# Antibody swaps against a DUF2732 family protein

Target, a DUF2732 family protein: MTSNIELRNSANTKLTYARAIINTILNSAILDNEDIENTLEAALKLIEKANDNVAQINIEVPNA

Starting antibody Fv, with heavy (HC) and light (LC) chains each numbered sequentially: VH: QVQLKESGPGLVAPSQSLSITCTVSGLSLTQYYINWVRQPPGKGLEWLGMIRSKGKTVYNSTLKSRLSISKDNSKSQIFLKMNSLQTIDDARYYCVRSDPYVPLLDYWGQGTLVTVSA VL: QAVVTQESALTTSPGETVTLTCRSSTGAVTELNLANWVQEKPDHLFTGLIGATQIRIPGVPARFSGSLIGDKAALTITGAQTEDEAIYFCALFFKDVWVFGGGTKLTVL

Co-folded model of the target and the binder:
Amino acid sequence: MTSNIELRNSANTKLTYARAIINTILNSAILDNEDIENTLEAALKLIEKANDNVAQINIEVPNA
Amino acid sequence: QVQLKESGPGLVAPSQSLSITCTVSGLSLTQYYINWVRQPPGKGLEWLGMIRSKGKTVYNSTLKSRLSISKDNSKSQIFLKMNSLQTIDDARYYCVRSDPYVPLLDYWGQGTLVTVSA
Amino acid sequence: QAVVTQESALTTSPGETVTLTCRSSTGAVTELNLANWVQEKPDHLFTGLIGATQIRIPGVPARFSGSLIGDKAALTITGAQTEDEAIYFCALFFKDVWVFGGGTKLTVL
């Protein structure tokens, strides 16, 4: 069973990679449109998987 | 297991051309970039250029007129050619893998020593 | 062309935390520079440690971490070990070109 901490860390790792991919595009002078599209698709998939991790986080509601 | 191995001539006469081959295993050249880097004796590292997975090249601007990088994907080989060598080109030459999505200079070859002497 | 500057030498002790820095002549180092850190050990053995500022390359010990501190890229070794004695190079990415720093010799006494 995956803990909330493990889910958060997994999401953060994926978002870190997604940011790195986007920064690579932003700092490249000679990428063609196909390279840009493939690279953005990879970043998008990482963001989607990070969202999946966040969606599994169980937020405990206190009994008052 | 990813490995890169450089093979070069060792000794080159002044004003002649250098040819070095990088042979890779454990990776596809259609999926990764290969960089060339050199280290003169007792000095730091100098990036020479790279060849991208689709074959486009980028060169260090100060050396561009003398450099050519090419590859043969089917042989898993990358080639560095440098013209008009002088003693300032004495160095250990390395091929280095980088990821096209996130440029990580992760795997380095052992390097090959090139000495320019009369 | 940008000049990338590192400390020429640092000394630390086993178990200590040490931070190496990497500065650019063109301005602040940001995530756009995709800072890489590479270790050189005898004889001419180069191993990638960190890329894209903070991404640890698989197989690299967790004591190595990358960050931005102020205007510089930084490599931090938390709990230095004697085998960490080496030369550490940073590389910064500028519109498809890499520029290496001069390297920092780390001594672990």

All structures here are modelled, and every statement about binding is a prediction from those models, not a measurement.

## HC P103A and LC I55L

How do these CDR-H3 and CDR-L2 swaps compare with the starting design, our first incumbent?

Result: The variant ranks worse. In the incumbent, HC P103 rests against target T24, and LC I55 against target T16 and Y17. The variant cannot be placed reliably, so neither the smaller alanine nor the differently branched leucine can be singled out.

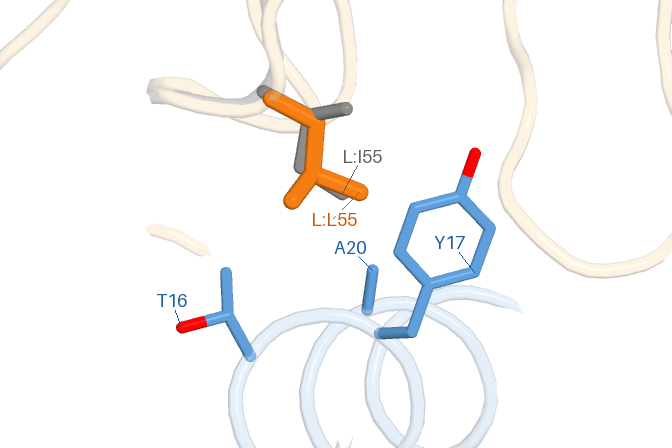
LC I55L beside target T16, Y17 and A20, with the old side chain gray, the new one orange and target residues blue. Only one of the repeated predictions is pictured each time, with dashes for its possible hydrogen bonds; only those that persist from model to model count as bonds in the text.

## HC K54R and LC D96H

What follows from arginine in CDR-H2 and histidine in CDR-L3?

Result: Computed binding goes down sharply. HC K54 forms salt bridges with target D32, E34 and D35, while LC D96 hydrogen-bonds to target S28 and the backbone of A29 and I30. No dependable pose emerges for the variant. Arginine keeps the positive charge, but both replacements are bulkier and may disturb the fit.

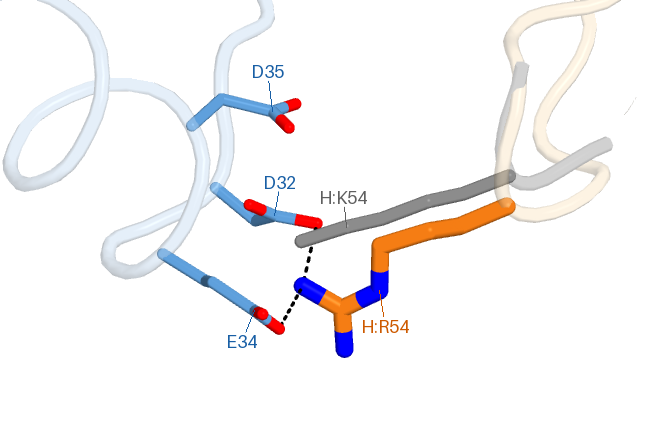
HC K54R with target D32, E34 and D35.

## HC R52N and LC F94Y

How does asparagine in CDR-H2 fare alongside tyrosine in CDR-L3?

Result: This pair ranks better and becomes the incumbent. HC R52 lies against target I30 and L31, hydrogen-bonds to the I30 backbone and pairs with D35, whereas asparagine only grazes I30. LC 94 just brushes target N27 before and after. The contacts do not explain the gain.

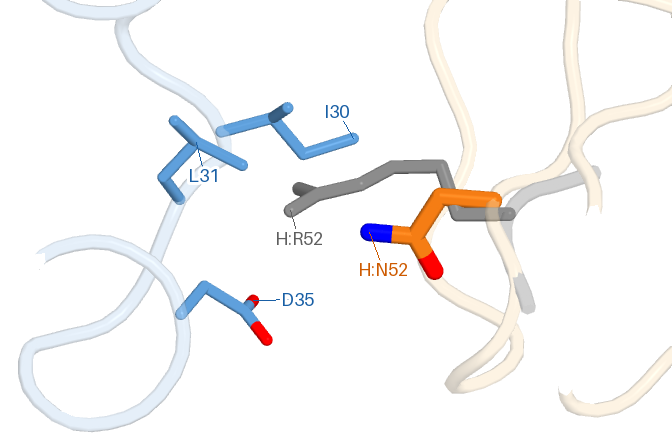
HC R52N with target I30, L31 and D35.

## LC L32I and LC V97H

What happens with isoleucine in CDR-L1 and histidine in CDR-L3?

Result: Computed binding goes down. LC 32 keeps its backbone hydrogen bond to target N27, but its packing moves from N23 and L26 to N27. LC 97 makes no lasting contact in either form. Its neighbor LC D96 loses hydrogen bonds to target S28 and A29, perhaps outweighing new contacts such as HC Y33 with target I30.

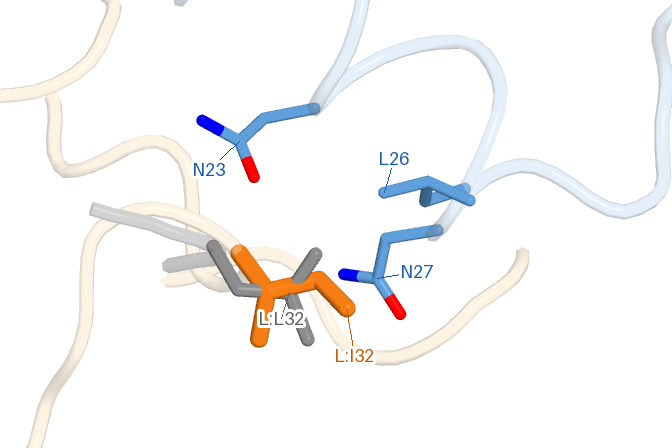
LC L32I with target N23, L26 and N27.

## LC L32I and LC D96E

What if the same isoleucine comes with a longer acid in CDR-L3?

Result: The variant ranks worse. LC I32 again trades target N23 and L26 for N27. Glutamate at LC 96 keeps the hydrogen bonds to target N27, S28 and A29 but misses the I30 backbone, and HC K56 also leaves I30. Aspartate's shorter reach may suit this target loop better.

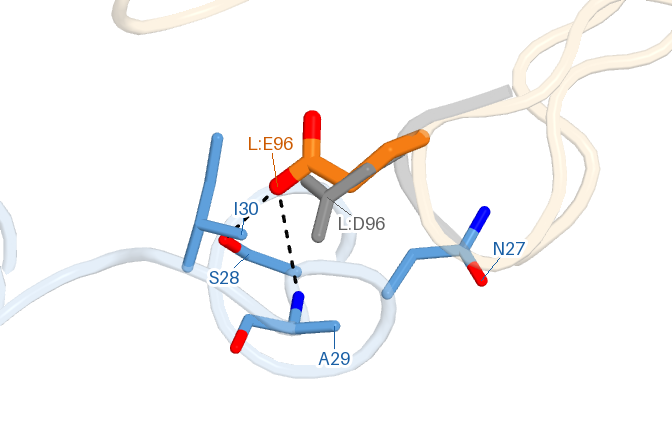
LC D96E with target N27, S28, A29 and I30.

## LC L34F and LC K95N

How do an aromatic ring in CDR-L1 and an amide in CDR-L3 compare with the incumbent?

Result: They rank worse. Phenylalanine extends the packing of LC 34 from target T24 to A20 and N23. However, LC N95 only skims target N27, and the backbone hydrogen bonds from LC K95 and F93 to that residue disappear. Wider coverage of the helix may not repay a looser hold on N27.

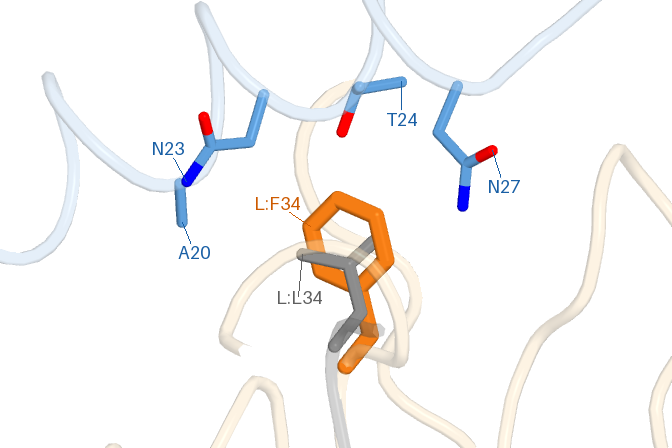
LC L34F with target A20, N23, T24 and N27.

## HC K54Q, HC K56V and LC L34T

What comes of replacing these CDR-H2 lysines while putting threonine in CDR-L1?

Result: The variant ranks far worse. In the incumbent, HC K54 pairs with the target's acidic patch, HC K56 lies on target I30, and LC L34 on target T24. The new pose is too uncertain to read. Losing positive charge opposite the acids is a plausible cause, though not an isolated one.

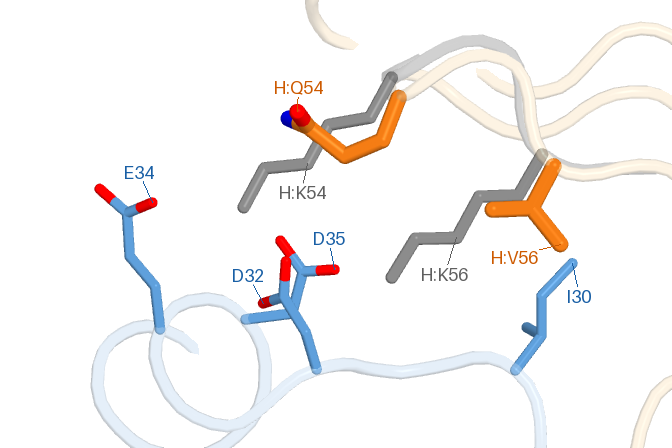
HC K54Q and HC K56V, laid onto the incumbent's pose, with target I30, D32, E34 and D35.

## HC K54S and LC D96Y

What do serine in CDR-H2 and tyrosine in CDR-L3 do?

Result: Computed binding goes down steeply, and the model finds no trustworthy pose. Serine cannot reproduce the salt bridges of HC K54, and tyrosine is much larger than the aspartate that hydrogen-bonds along target N27 to I30. Either swap could be responsible.

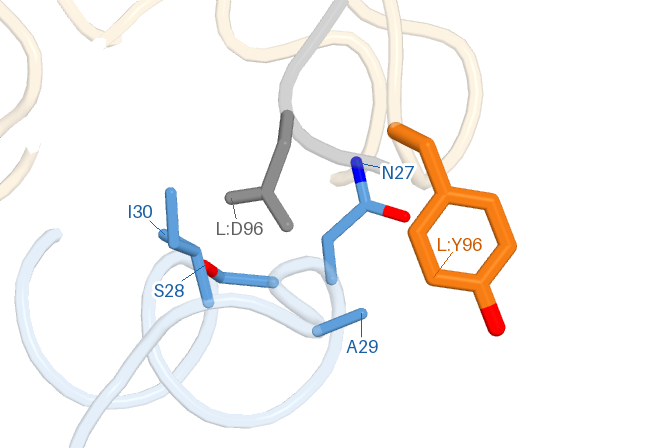
LC D96Y with target N27, S28, A29 and I30.

## LC L32F and LC K95S

How does phenylalanine in CDR-L1 combine with serine in CDR-L3?

Result: The combination ranks far worse. LC L32 and K95 both hydrogen-bond to target N27 through their backbones, and the leucine also packs against N23 and L26. The ring might crowd this spot, but without a reliable pose that remains a guess.

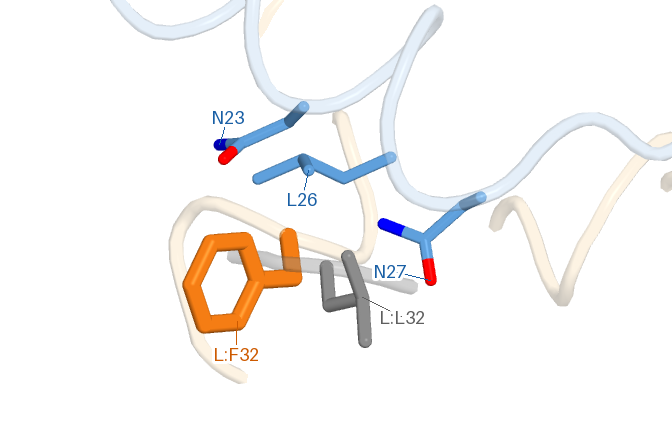
LC L32F with target N23, L26 and N27.

## HC P100V and LC L34I

What is the effect of beta-branched side chains in CDR-H3 and CDR-L1?

Result: Computed binding is about unchanged, and the incumbent stays. HC 100 loses its faint touch on target T24, LC 34 shifts from T24 to N23, and HC Y101 gives up its backbone hydrogen bond to T24. These particular contacts with T24 appear dispensable.

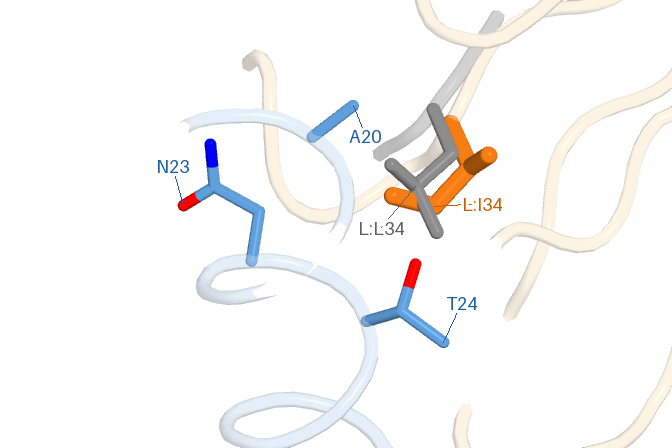
LC L34I with target A20, N23 and T24.

## HC Y33P, LC L32I and LC I55M

What happens when CDR-H1, CDR-L1 and CDR-L2 change together?

Result: Computed binding goes up, and these swaps are all carried forward. HC 33 loses a marginal contact with target L31. LC I32 packs against target L26 and N27, keeping its backbone hydrogen bond. LC M55 stays on target Y17 but leaves T16.

Elsewhere, HC D99 gains a hydrogen bond to target Y17, and both it and HC V102 now pack against that residue. This closer embrace of the tyrosine may outweigh the hydrogen bonds lost from HC Y101 to target T24 and from LC Q54 to target T16. No single swap earns the credit, and LC L32I also appears in earlier variants that rank worse.

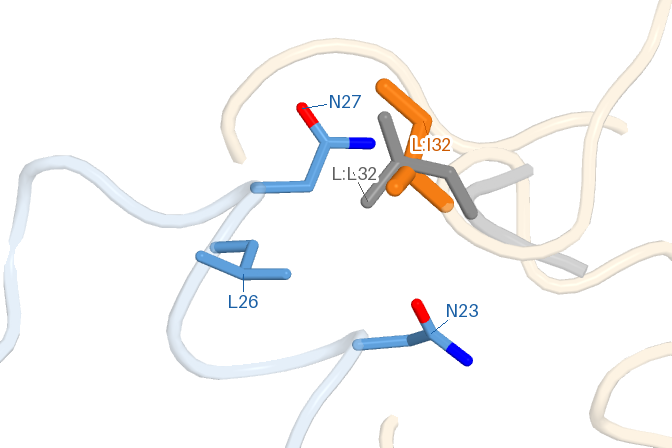
LC L32I with target N23, L26 and N27.

## LC L34I and LC D96R

How does isoleucine in CDR-L1 fare with a charge reversal in CDR-L3?

Result: The variant ranks far worse. LC 34 keeps target N23 but drops T24. Arginine at LC 96 has no stable contact, forfeiting the hydrogen bonds to target S28, A29 and I30, and HC K56 loses its own to I30. Because LC L34I is tolerated in an earlier pairing, arginine is the likelier cause. Unlike aspartate, its side chain cannot accept hydrogen bonds from backbone amides.

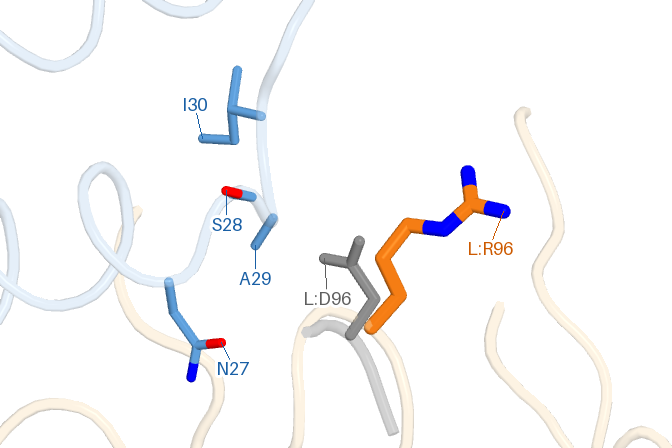
LC D96R with target N27, S28, A29 and I30.

## HC N52Y and HC Y101E

What if CDR-H2 gains a tyrosine while CDR-H3 trades one for glutamate?

Result: Computed binding goes down. HC Y52 packs against target I30, which asparagine only grazes. But HC Y101 spans target I21, T39 and A42, while glutamate reaches only I21, and HC K54 loses its salt bridge to target D32. An acid probably covers this largely nonpolar patch less well than a ring.

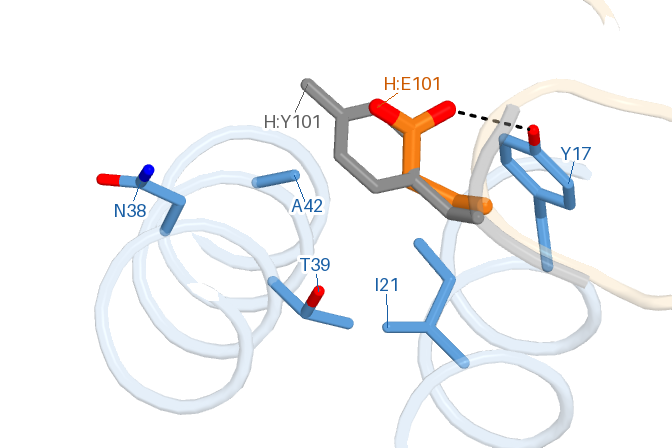
HC Y101E with target Y17, I21, N38, T39 and A42.

## LC K95S and LC D96N

What follows when these neighboring CDR-L3 charges become neutral?

Result: The variant ranks worse. LC 95 loses its backbone hydrogen bond to target N27, and LC 96 retains only glancing contact with target N27, A29 and I30. HC K54 also loses its salt bridges to target D32 and E34. Asparagine is about the size of aspartate, so charge may matter, although the serine confounds the comparison.

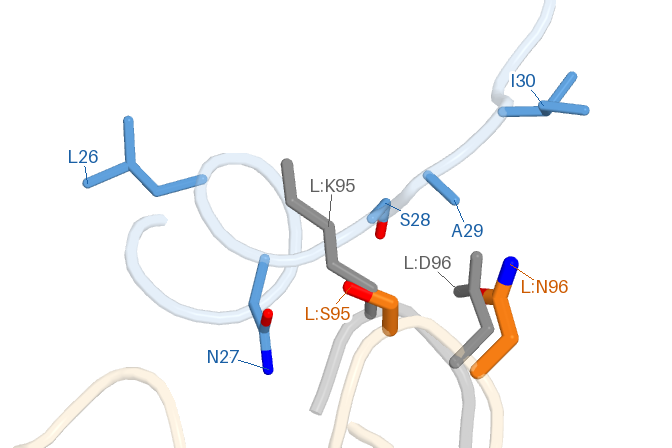
LC D96N and LC K95S with target L26, N27, S28, A29 and I30.

## LC E31L and LC L34S

How does CDR-L1 respond when one position turns nonpolar and another polar?

Result: Computed binding goes down by a large margin. LC E31 forms a salt bridge with target R19 and a hydrogen bond with N23, neither of which a leucine side chain can make. Serine at LC 34 loses the packing against target N23 and T24, and HC K56 lets go of target I30 and D32. Both swaps plausibly loosen the grip on the helix.

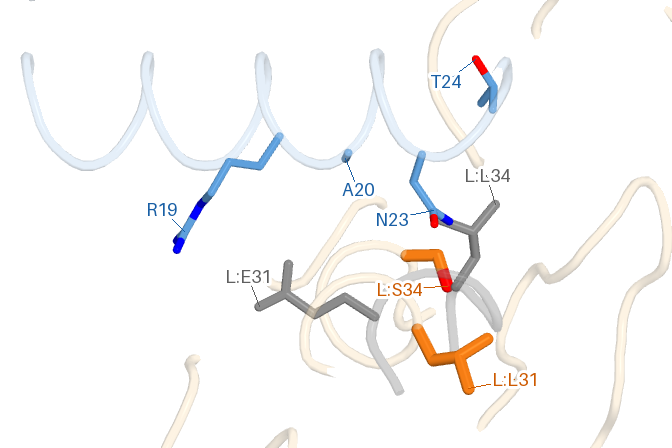
LC E31L and LC L34S with target R19, A20, N23 and T24.

## HC D99L and LC F93M

What do leucine in CDR-H3 and methionine in CDR-L3 bring?

Result: They rank worse. HC 99 loses both its hydrogen bond and its packing with target Y17. LC 93 keeps its backbone hydrogen bond to target N27 but no longer packs there, and LC D96 releases target I30. Regained hydrogen bonds to target T16 and T24 apparently do not compensate.

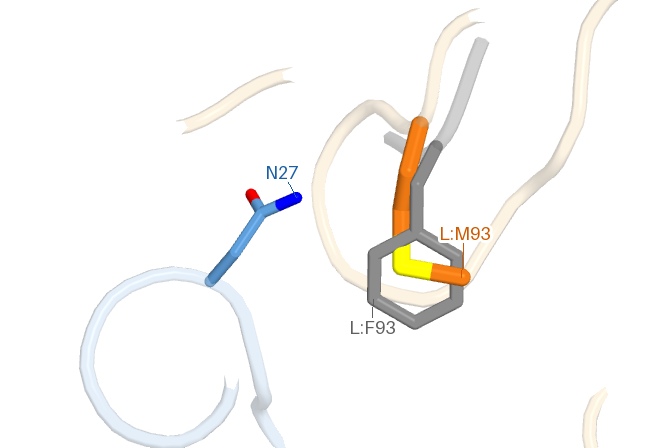
LC F93M with target N27.

## HC P100K and HC L104M

How do lysine and methionine fare within CDR-H3?

Result: The variant ranks better and becomes the incumbent. Neither position holds a steady contact with the target before or after, and LC L34 loses its packing against target T24. The contacts leave the gain unexplained, though a change in loop shape or flexibility is possible.

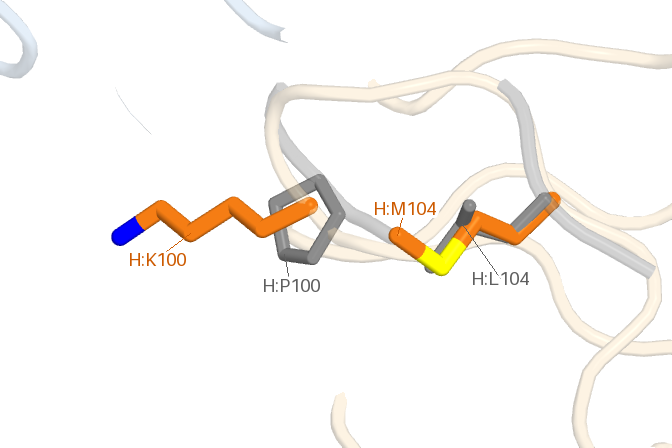
HC P100K and HC L104M, with no target residue near enough to draw.

## The design with all retained swaps

The best design carries HC Y33P, R52N, P100K and L104M, together with LC L32I, I55M and F94Y. It ranks far better than the start, and its predicted interface is of moderate confidence.

Final sequence: VH: QVQLKESGPGLVAPSQSLSITCTVSGLSLTQYPINWVRQPPGKGLEWLGMINSKGKTVYNSTLKSRLSISKDNSKSQIFLKMNSLQTIDDARYYCVRSDKYVPMLDYWGQGTLVTVSA VL: QAVVTQESALTTSPGETVTLTCRSSTGAVTEINLANWVQEKPDHLFTGLIGATQMRIPGVPARFSGSLIGDKAALTITGAQTEDEAIYFCALFYKDVWVFGGGTKLTVL

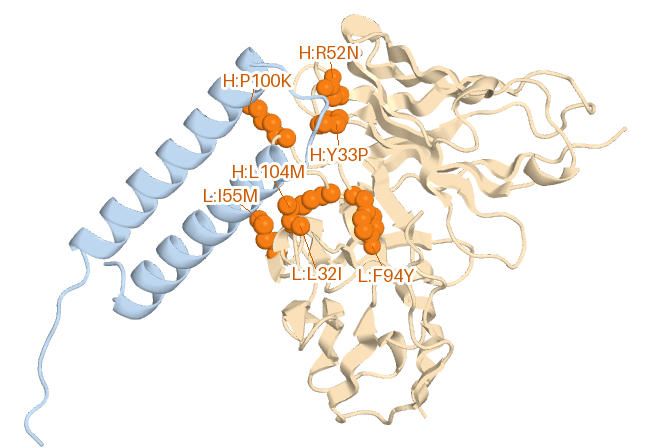
The whole final complex, with the target pale blue, the binder pale orange and side chains that differ from the start as orange spheres.

## What this target wants

Because the swaps come in groups, these preferences are inferences. Around the target's loop, the predictions favor aspartate at LC 96, hydrogen-bonding to target S28 and the A29 and I30 backbone. They favor lysine at HC 54 facing target D32, E34 and D35, supported by HC K56. Every variant that replaces LC D96 or HC K54 ranks worse, even when the charge is kept.

Target N27 is held by backbone hydrogen bonds from LC 32, 93 and 95, where the predictions favor an aliphatic side chain, phenylalanine and lysine, respectively. Along the target's helices, they favor acids at LC 31 and HC 99, facing target R19 and Y17, and an aromatic ring at HC 101 over target I21, T39 and A42. HC V102, HC P103 and LC M55 add nonpolar packing.

The predictions argue against removing these charges, putting bulky residues at LC 32 or 96, or making LC 34 small and polar. They also caution against chasing contacts alone, since the retained swaps mostly sit at positions with little direct hold on the target.